Editing a minibinder against a YtkA-like domain-containing protein

The target is a YtkA-like domain-containing protein: MNRTLSSGRAVLLLGLLAMNPVSAGAAAQDYEFTLLKSDIRQSRNAMVELRMTDRRSGAPVSDAIIFNTALDMAPDGMPDMGAAIEPVGSSEPGVYHFKADLSMAGGWRLRIGVMIQGEPEPVERDLILKVSP

The starting binder has 74 residues: MSYEEKLEFLYDLLLENRVSFENVVRNIKDPKALLDFVKKFLRFMSRRVPGITEDDIDRVARKFIKETKAKLAQ

Folding the sequences together gives this model.
Amino acid sequence: MNRTLSSGRAVLLLGLLAMNPVSAGAAAQDYEFTLLKSDIRQSRNAMVELRMTDRRSGAPVSDAIIFNTALDMAPDGMPDMGAAIEPVGSSEPGVYHFKADLSMAGGWRLRIGVMIQGEPEPVERDLILKVSP
Amino acid sequence: MSYEEKLEFLYDLLLENRVSFENVVRNIKDPKALLDFVKKFLRFMSRRVPGITEDDIDRVARKFIKETKAKLAQ
């Protein structure tokens, strides 16, 4: 065990500290978006509930604007099939409610843009839901 | 787009998101931070609309915040 350079060599391989995969600190990676229910019963007045958290702290993000919401059936190969969706009120911090016309069963994509205080650019996300008869 | 149509367009962007902006108005305590956030949203949403100026954005943001605070106080 006389050569410490071997240890150094291993560290050099971890210049794959490029295994720092991530883009720690990239704004898009700092936030987590979760559907509270991703399997929703078919309804013309369905409730869609989204939780937004800051991944670094685990804290809810309660003062964001979720805008440009759009629904389509791209998961079922019908990206031109859309549905109405509108925000509704919520008192739960970090939870955002929407009323949606999910009258056609199948796979749906919810596209959102999010304006966050302190971030210079919006964050965009696609979320997948399944609509059951 | 006429001047009036530009201001109406900007205000409607905020009204379409009124539920979220009511939460923002409640939660952002610093008046300058609140104004800056509303203006950032309007600036982004209008970025491809020719003829929208920073003065238009400022005027609409201030009007919306004032009216929203008044509504929330009822």

The site spans target strands bearing Ile65, Phe67, Val88 and Met115, and loops containing Asp63 and Ile116 through Glu119. Two binder helices lie against it. All structures and binding outcomes here are computed, not measured. Each candidate is made from the best design so far, called the parent sequence.

Binder Asn17, in the first helix, touches target Ile65. Is N17V a gain, a loss or neutral for predicted binding? A gain, and it is carried forward. Val17 reaches target Phe67 as well as Ile65, and its nonpolar side chain probably suits this greasy pair better than an amide.

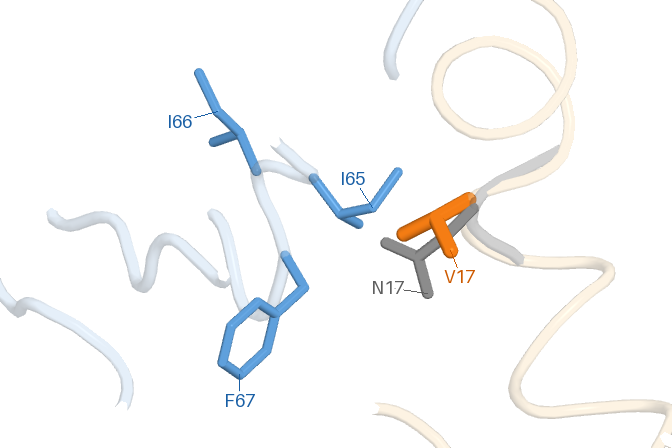
N17V beside target Ile65 and Phe67, with the old side chain gray, the new one orange and target residues blue. These views use one predicted model apiece and draw its polar contacts as dashes; some don't hold up in repeat predictions, and the text doesn't count them.

In the second helix, Phe37 lies against target residues 63–65 and 115–117, while Lys40 touches target Met115 and hydrogen-bonds to the Ile116 and Glu119 backbone. With F37Y and K40Q, would the binder be expected to hold more firmly? Yes, and both edits are kept. The pose shifts, Tyr37 bonds to the target backbone at Asp63, Met115 and Gln117, and Gln40 adds a bond at Gly118. Satisfying backbone polar groups plausibly helps, though this candidate cannot separate the edits.

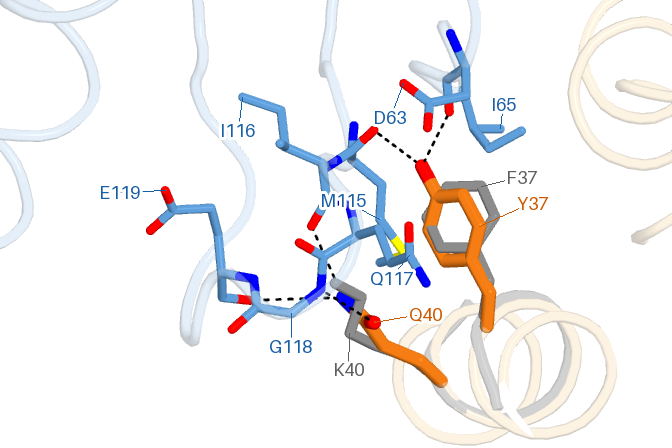
F37Y and K40Q with target Asp63, Ile65 and Met115 through Glu119.

Y37S removes the ring bridging target Asp63, Met115 and Gln117. Tighter or looser binding? Far looser, by prediction. Ser37 bonds only to target Gln117, the binder moves, and its Gln40 loses backbone bonds. Serine seems too short to span the site.

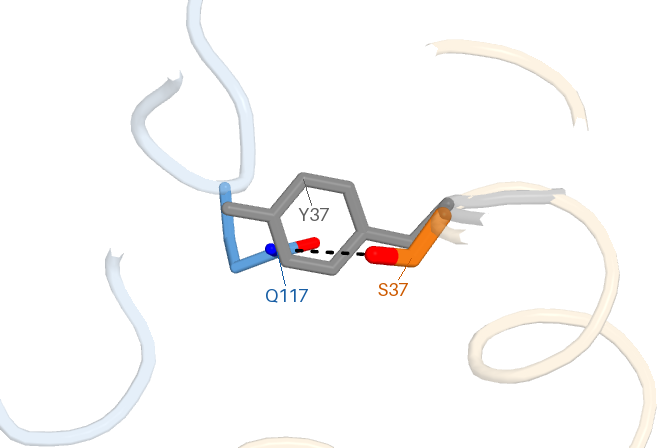
Y37S beside target Gln117.

V19M changes a first-helix contact with target Pro87 and Val88, while Y37T replaces the bridging tyrosine. Would this candidate be preferred? No, the parent sequence is predicted to bind far better. No reliable placement emerges, so contacts cannot explain the result, though losing tyrosine is a reasonable suspect.

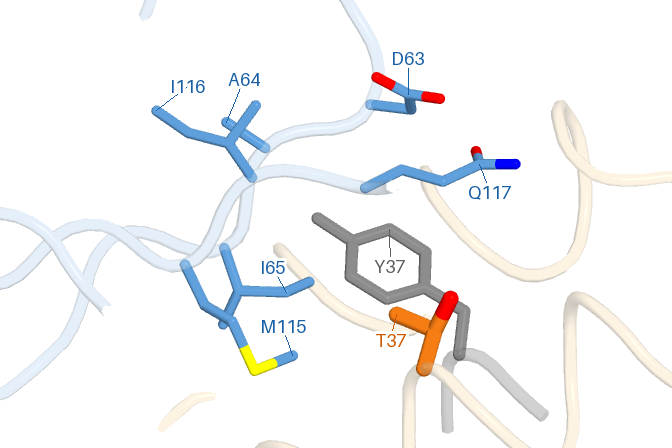
Y37T with target Asp63 through Ile65 and Met115 through Gln117.

Binder Ile28, in the loop between the helices, grazes target Asp63 and Gln117. Is the effect of I28Q on modelled affinity positive, negative or null? Positive, and the edit joins the parent sequence. Gln28 only brushes target Gln117, but the binder's Ala33 backbone now bonds to that residue, so the benefit may be indirect.

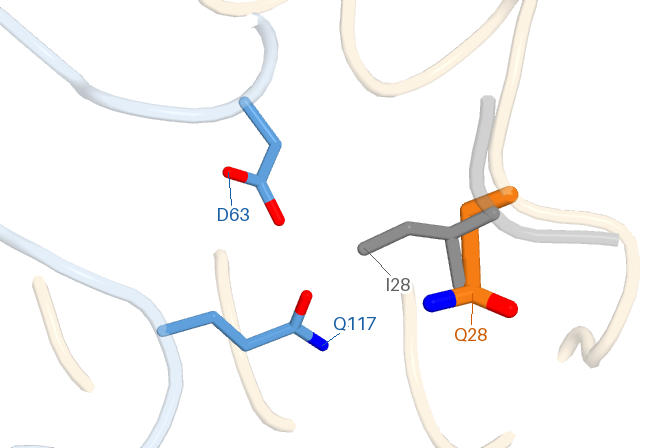
I28Q near target Asp63 and Gln117.

Second-helix Phe44 rests against target Phe67, Met115 and Pro122. Does F44Y outperform the parent sequence in predicted binding? No, they perform alike, and Phe44 stays. Tyrosine keeps the same neighbours, its hydroxyl apparently adding little.

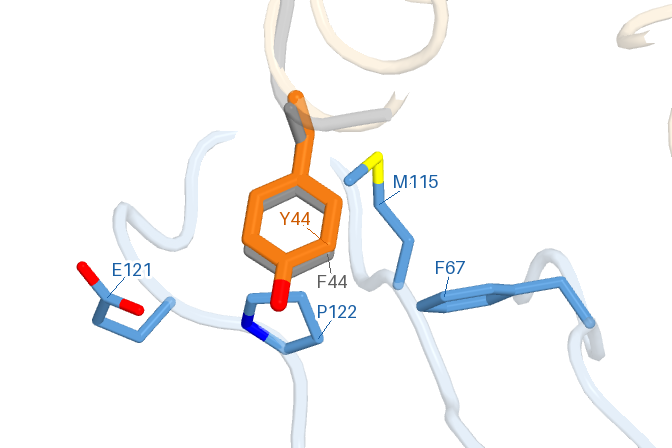
F44Y among target Phe67, Met115, Glu121 and Pro122.

Binder Val17 meets target Ile65 and Phe67. Should V17I be labelled a gain, a loss or neutral? A predicted loss. Ile17 retains target Phe67 but gives up Ile65, and new hydrogen bonds elsewhere do not compensate. The extra carbon may spoil a close fit.

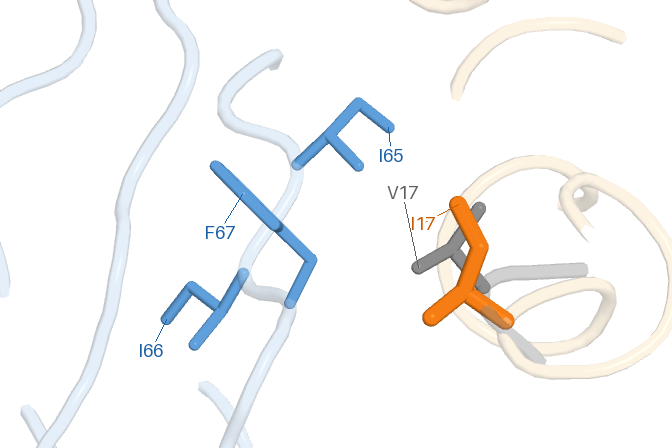
V17I beside target Ile65, Ile66 and Phe67.

Binder Val19 touches target Pro87 and Val88, and first-helix Phe21 touches target Ile65. Would V19M with F21Y grip more firmly? No, less firmly in the prediction. Both positions keep their partners, while binder Tyr37 loses its packing against target Met115. Neither edit can be blamed alone.

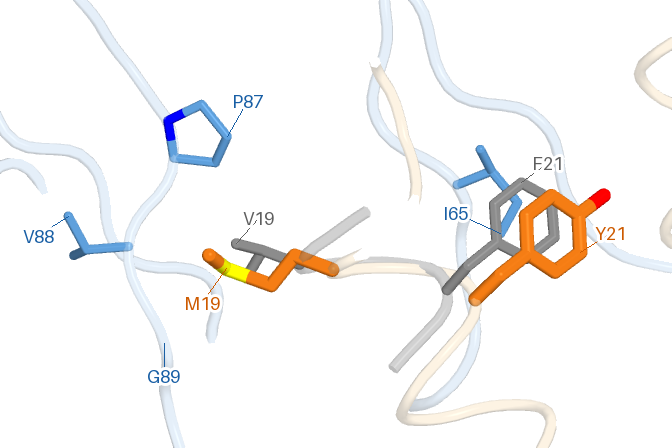
V19M and F21Y with target Ile65, Pro87 and Val88.

Y37H puts a different ring where tyrosine bonds to the target backbone at Asp63, Met115 and Gln117. Is modelled binding tighter or looser? Much looser. His37 still bonds to target Asp63 and Gln117, but the backbone bonds to Met115 and Gln117 vanish, the pose shifts, and binder Gln40 loses bonds too. Histidine probably cannot match tyrosine's reach.

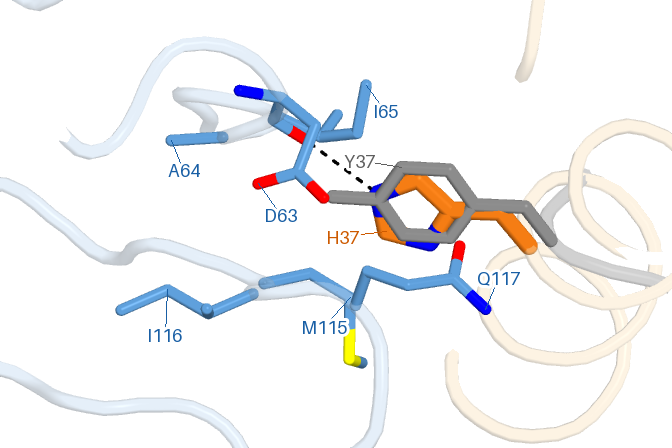
Y37H with target Asp63, Ile65, Met115 and Gln117.

Binder Gln28 lightly contacts target Gln117. Would Q28Y be preferred for engaging the target? No, neither version is predicted to bind better, so Gln28 remains. Tyr28 lies against target Asp63 and Gln117 and bonds to the former, but binder Ala33 loses its bond. These changes may cancel.

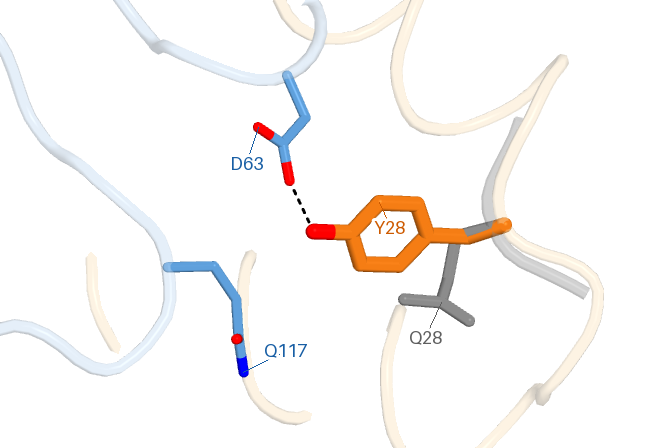
Q28Y near target Asp63 and Gln117.

F21R replaces a ring touching target Ile65. Is the expected effect on affinity positive, negative or null? Strongly negative. Arg21 still reaches that isoleucine, but the pose changes and binder Ala33 and Gln40 both lose hydrogen bonding. A charge likely sits poorly on this nonpolar surface.

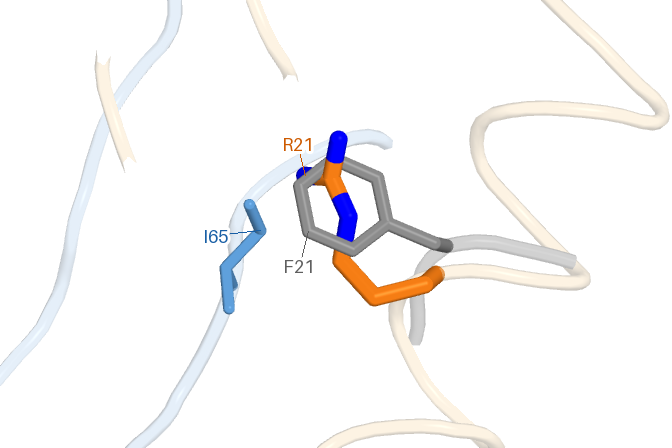
F21R beside target Ile65.

Y37F removes only the hydroxyl from the residue bonded to target Asp63, Met115 and Gln117. Does it outperform the parent sequence? No, its predicted binding is far worse. Phe37 preserves the ring contacts but makes none of those hydrogen bonds, which points to the hydroxyl as a major contributor.

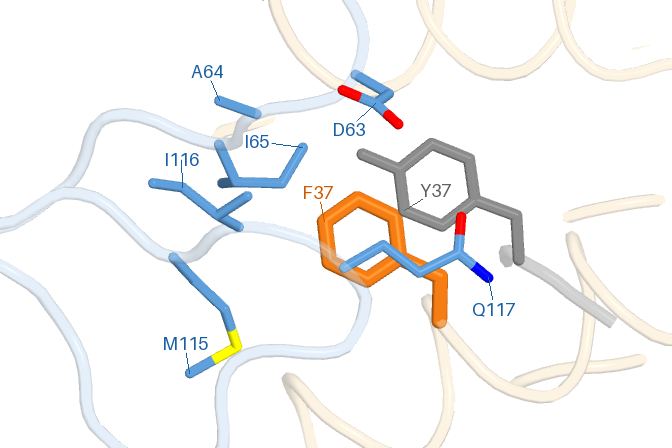
Y37F with target Asp63, Ile65, Met115 and Gln117.

Binder Phe21 touches target Ile65, while Gln40 touches target Met115 and bonds to the Ile116, Gly118 and Glu119 backbone. Is F21I with Q40E a gain, a loss or neutral? Neutral by prediction, and neither is kept. Both retain their packing, but the hydrogen bonds from binder positions 40 and 33 disappear. Those bonds may be dispensable, unless Ile21 offsets their loss.

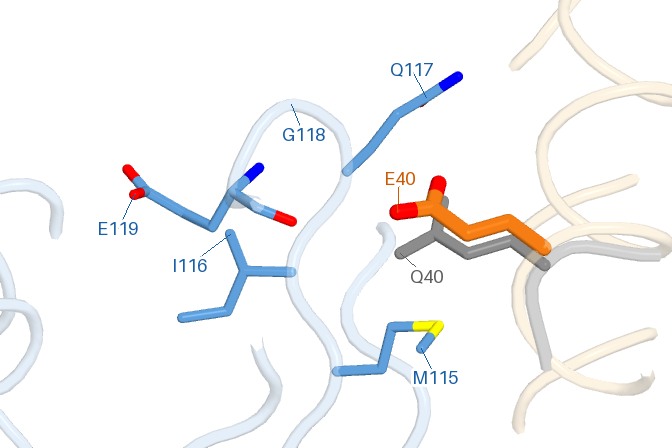
Q40E beside target Met115 through Glu119.

In the first helix, Asn23 skims target Ser62 and Ser90, and Val24 touches target Asp63. Would N23H with V24F hold on more firmly? No, the computed hold is far weaker. His23 brushes only target Ser62, and Phe24 still meets Asp63. Binder Ala33 loses its bond, while Arg47 gains a salt bridge to target Glu121. Crowding is possible, but the contacts do not explain so large a drop.

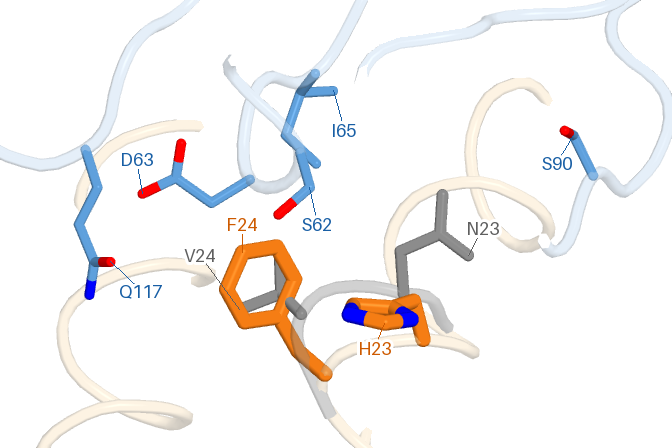
N23H and V24F with target Ser62, Asp63 and Ser90.

Binder Val24 adjoins target Asp63, and second-helix Phe41 covers target Ile65, Phe67 and Met115. Tighter or looser after V24S with F41V? Far looser, as modelled. In a shifted pose, Ser24 scarcely reaches target Asp63 and Val41 keeps only Met115. Uncovering the hydrophobic patch is a likely cost despite new contacts elsewhere, although either edit could contribute.

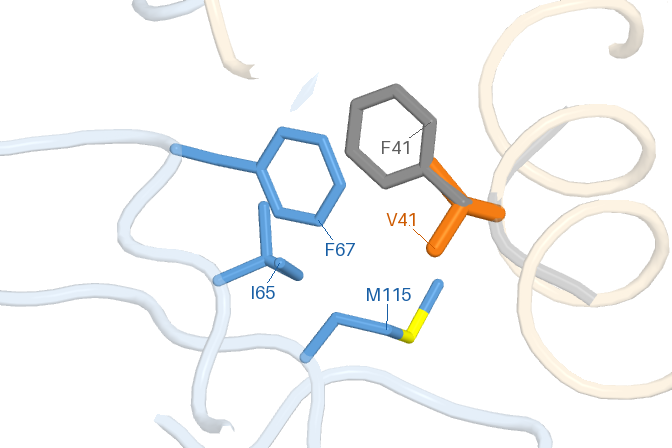
F41V with target Ile65, Phe67 and Met115.

Second-helix Ala33 bonds through its backbone to target Gln117. Would A33N be preferred over the parent sequence? No, predicted binding is about equal, and Ala33 stays. Asn33 keeps the bond, which needs no particular side chain. New bonds from binder Gln28 to target Asp63 and Gln117 bring no evident benefit.

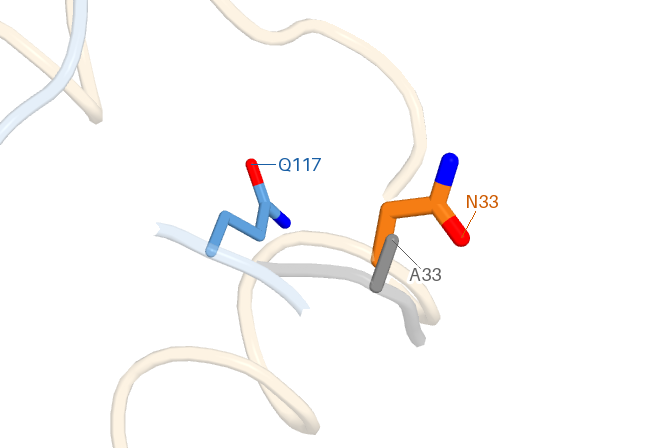
A33N beside target Gln117.

Y37F with Q40K restores the starting residues at two positions bonded to the target backbone. Is the effect on predicted affinity positive, negative or null? Negative. Phe37 makes no hydrogen bonds, and Lys40 misses target Gly118. The drop is smaller than with Y37F alone, suggesting that tyrosine, more than glutamine, drives the pair's earlier gain.

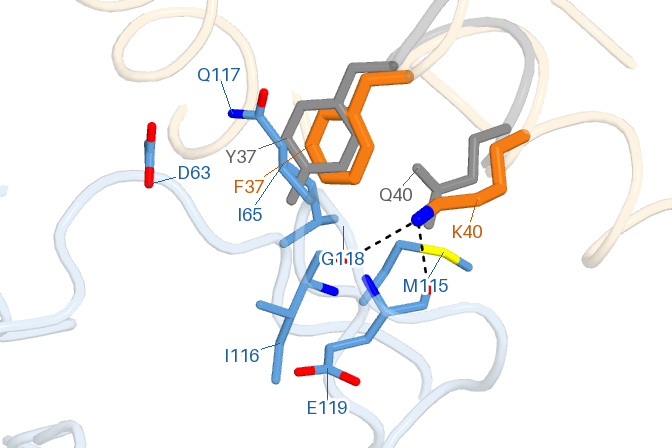
Y37F and Q40K with target Asp63, Ile65 and Met115 through Glu119.

Binder Val19 meets target Pro87 and Val88, while Gln40 bonds to the target loop around Gly118. Does V19W with Q40L outperform the parent sequence? No, it is predicted to underperform. Trp19 additionally reaches target Gly89, and Leu40 keeps Met115 but cannot bond to the loop. Tryptophan's bulk or leucine's lack of polarity could be responsible.

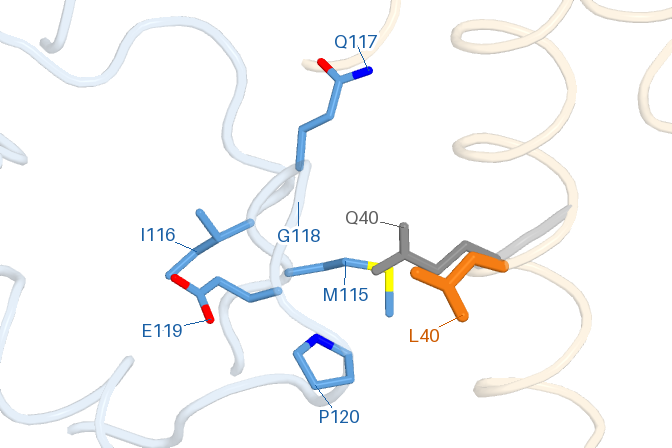
Q40L beside target Met115 through Pro120.

The best design carries N17V, F37Y, K40Q and I28Q. Its interface is confidently modelled, and it is predicted to bind far better than the start: MSYEEKLEFLYDLLLEVRVSFENVVRNQKDPKALLDYVKQFLRFMSRRVPGITEDDIDRVARKFIKETKAKLAQ

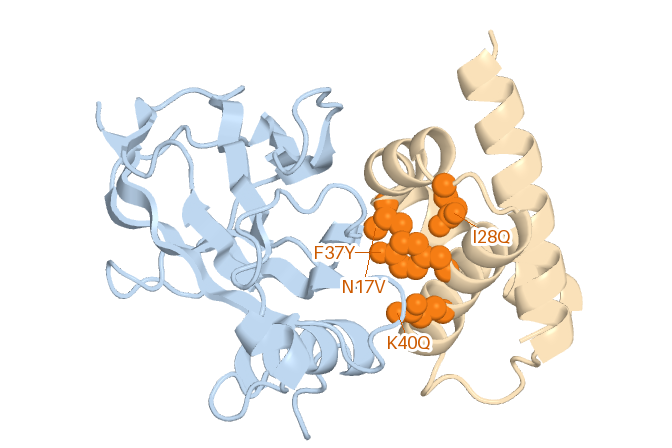
The final complex, with the target pale blue, the binder pale orange and side chains that differ from the start as orange spheres.

The predictions favor, above all, tyrosine at binder position 37, its ring against target Ile65 and Met115 and its hydroxyl within reach of the target backbone. Phenylalanine, histidine and serine all fall far short. Around it, they favor nonpolar cover for target Ile65, Phe67 and Met115: valine at 17, a hydrophobic residue at 21, Phe41, and phenylalanine or tyrosine at 44. At the polar edge, glutamine or tyrosine suits 28, and glutamine serves at 40, though its hydrogen bonds appear less essential.

They argue against arginine at 21 and isoleucine at 17. With less certainty, because those edits come in pairs, they also discourage enlarging Val19, adding bulk at 23 and 24, or shrinking Val24 and Phe41 together.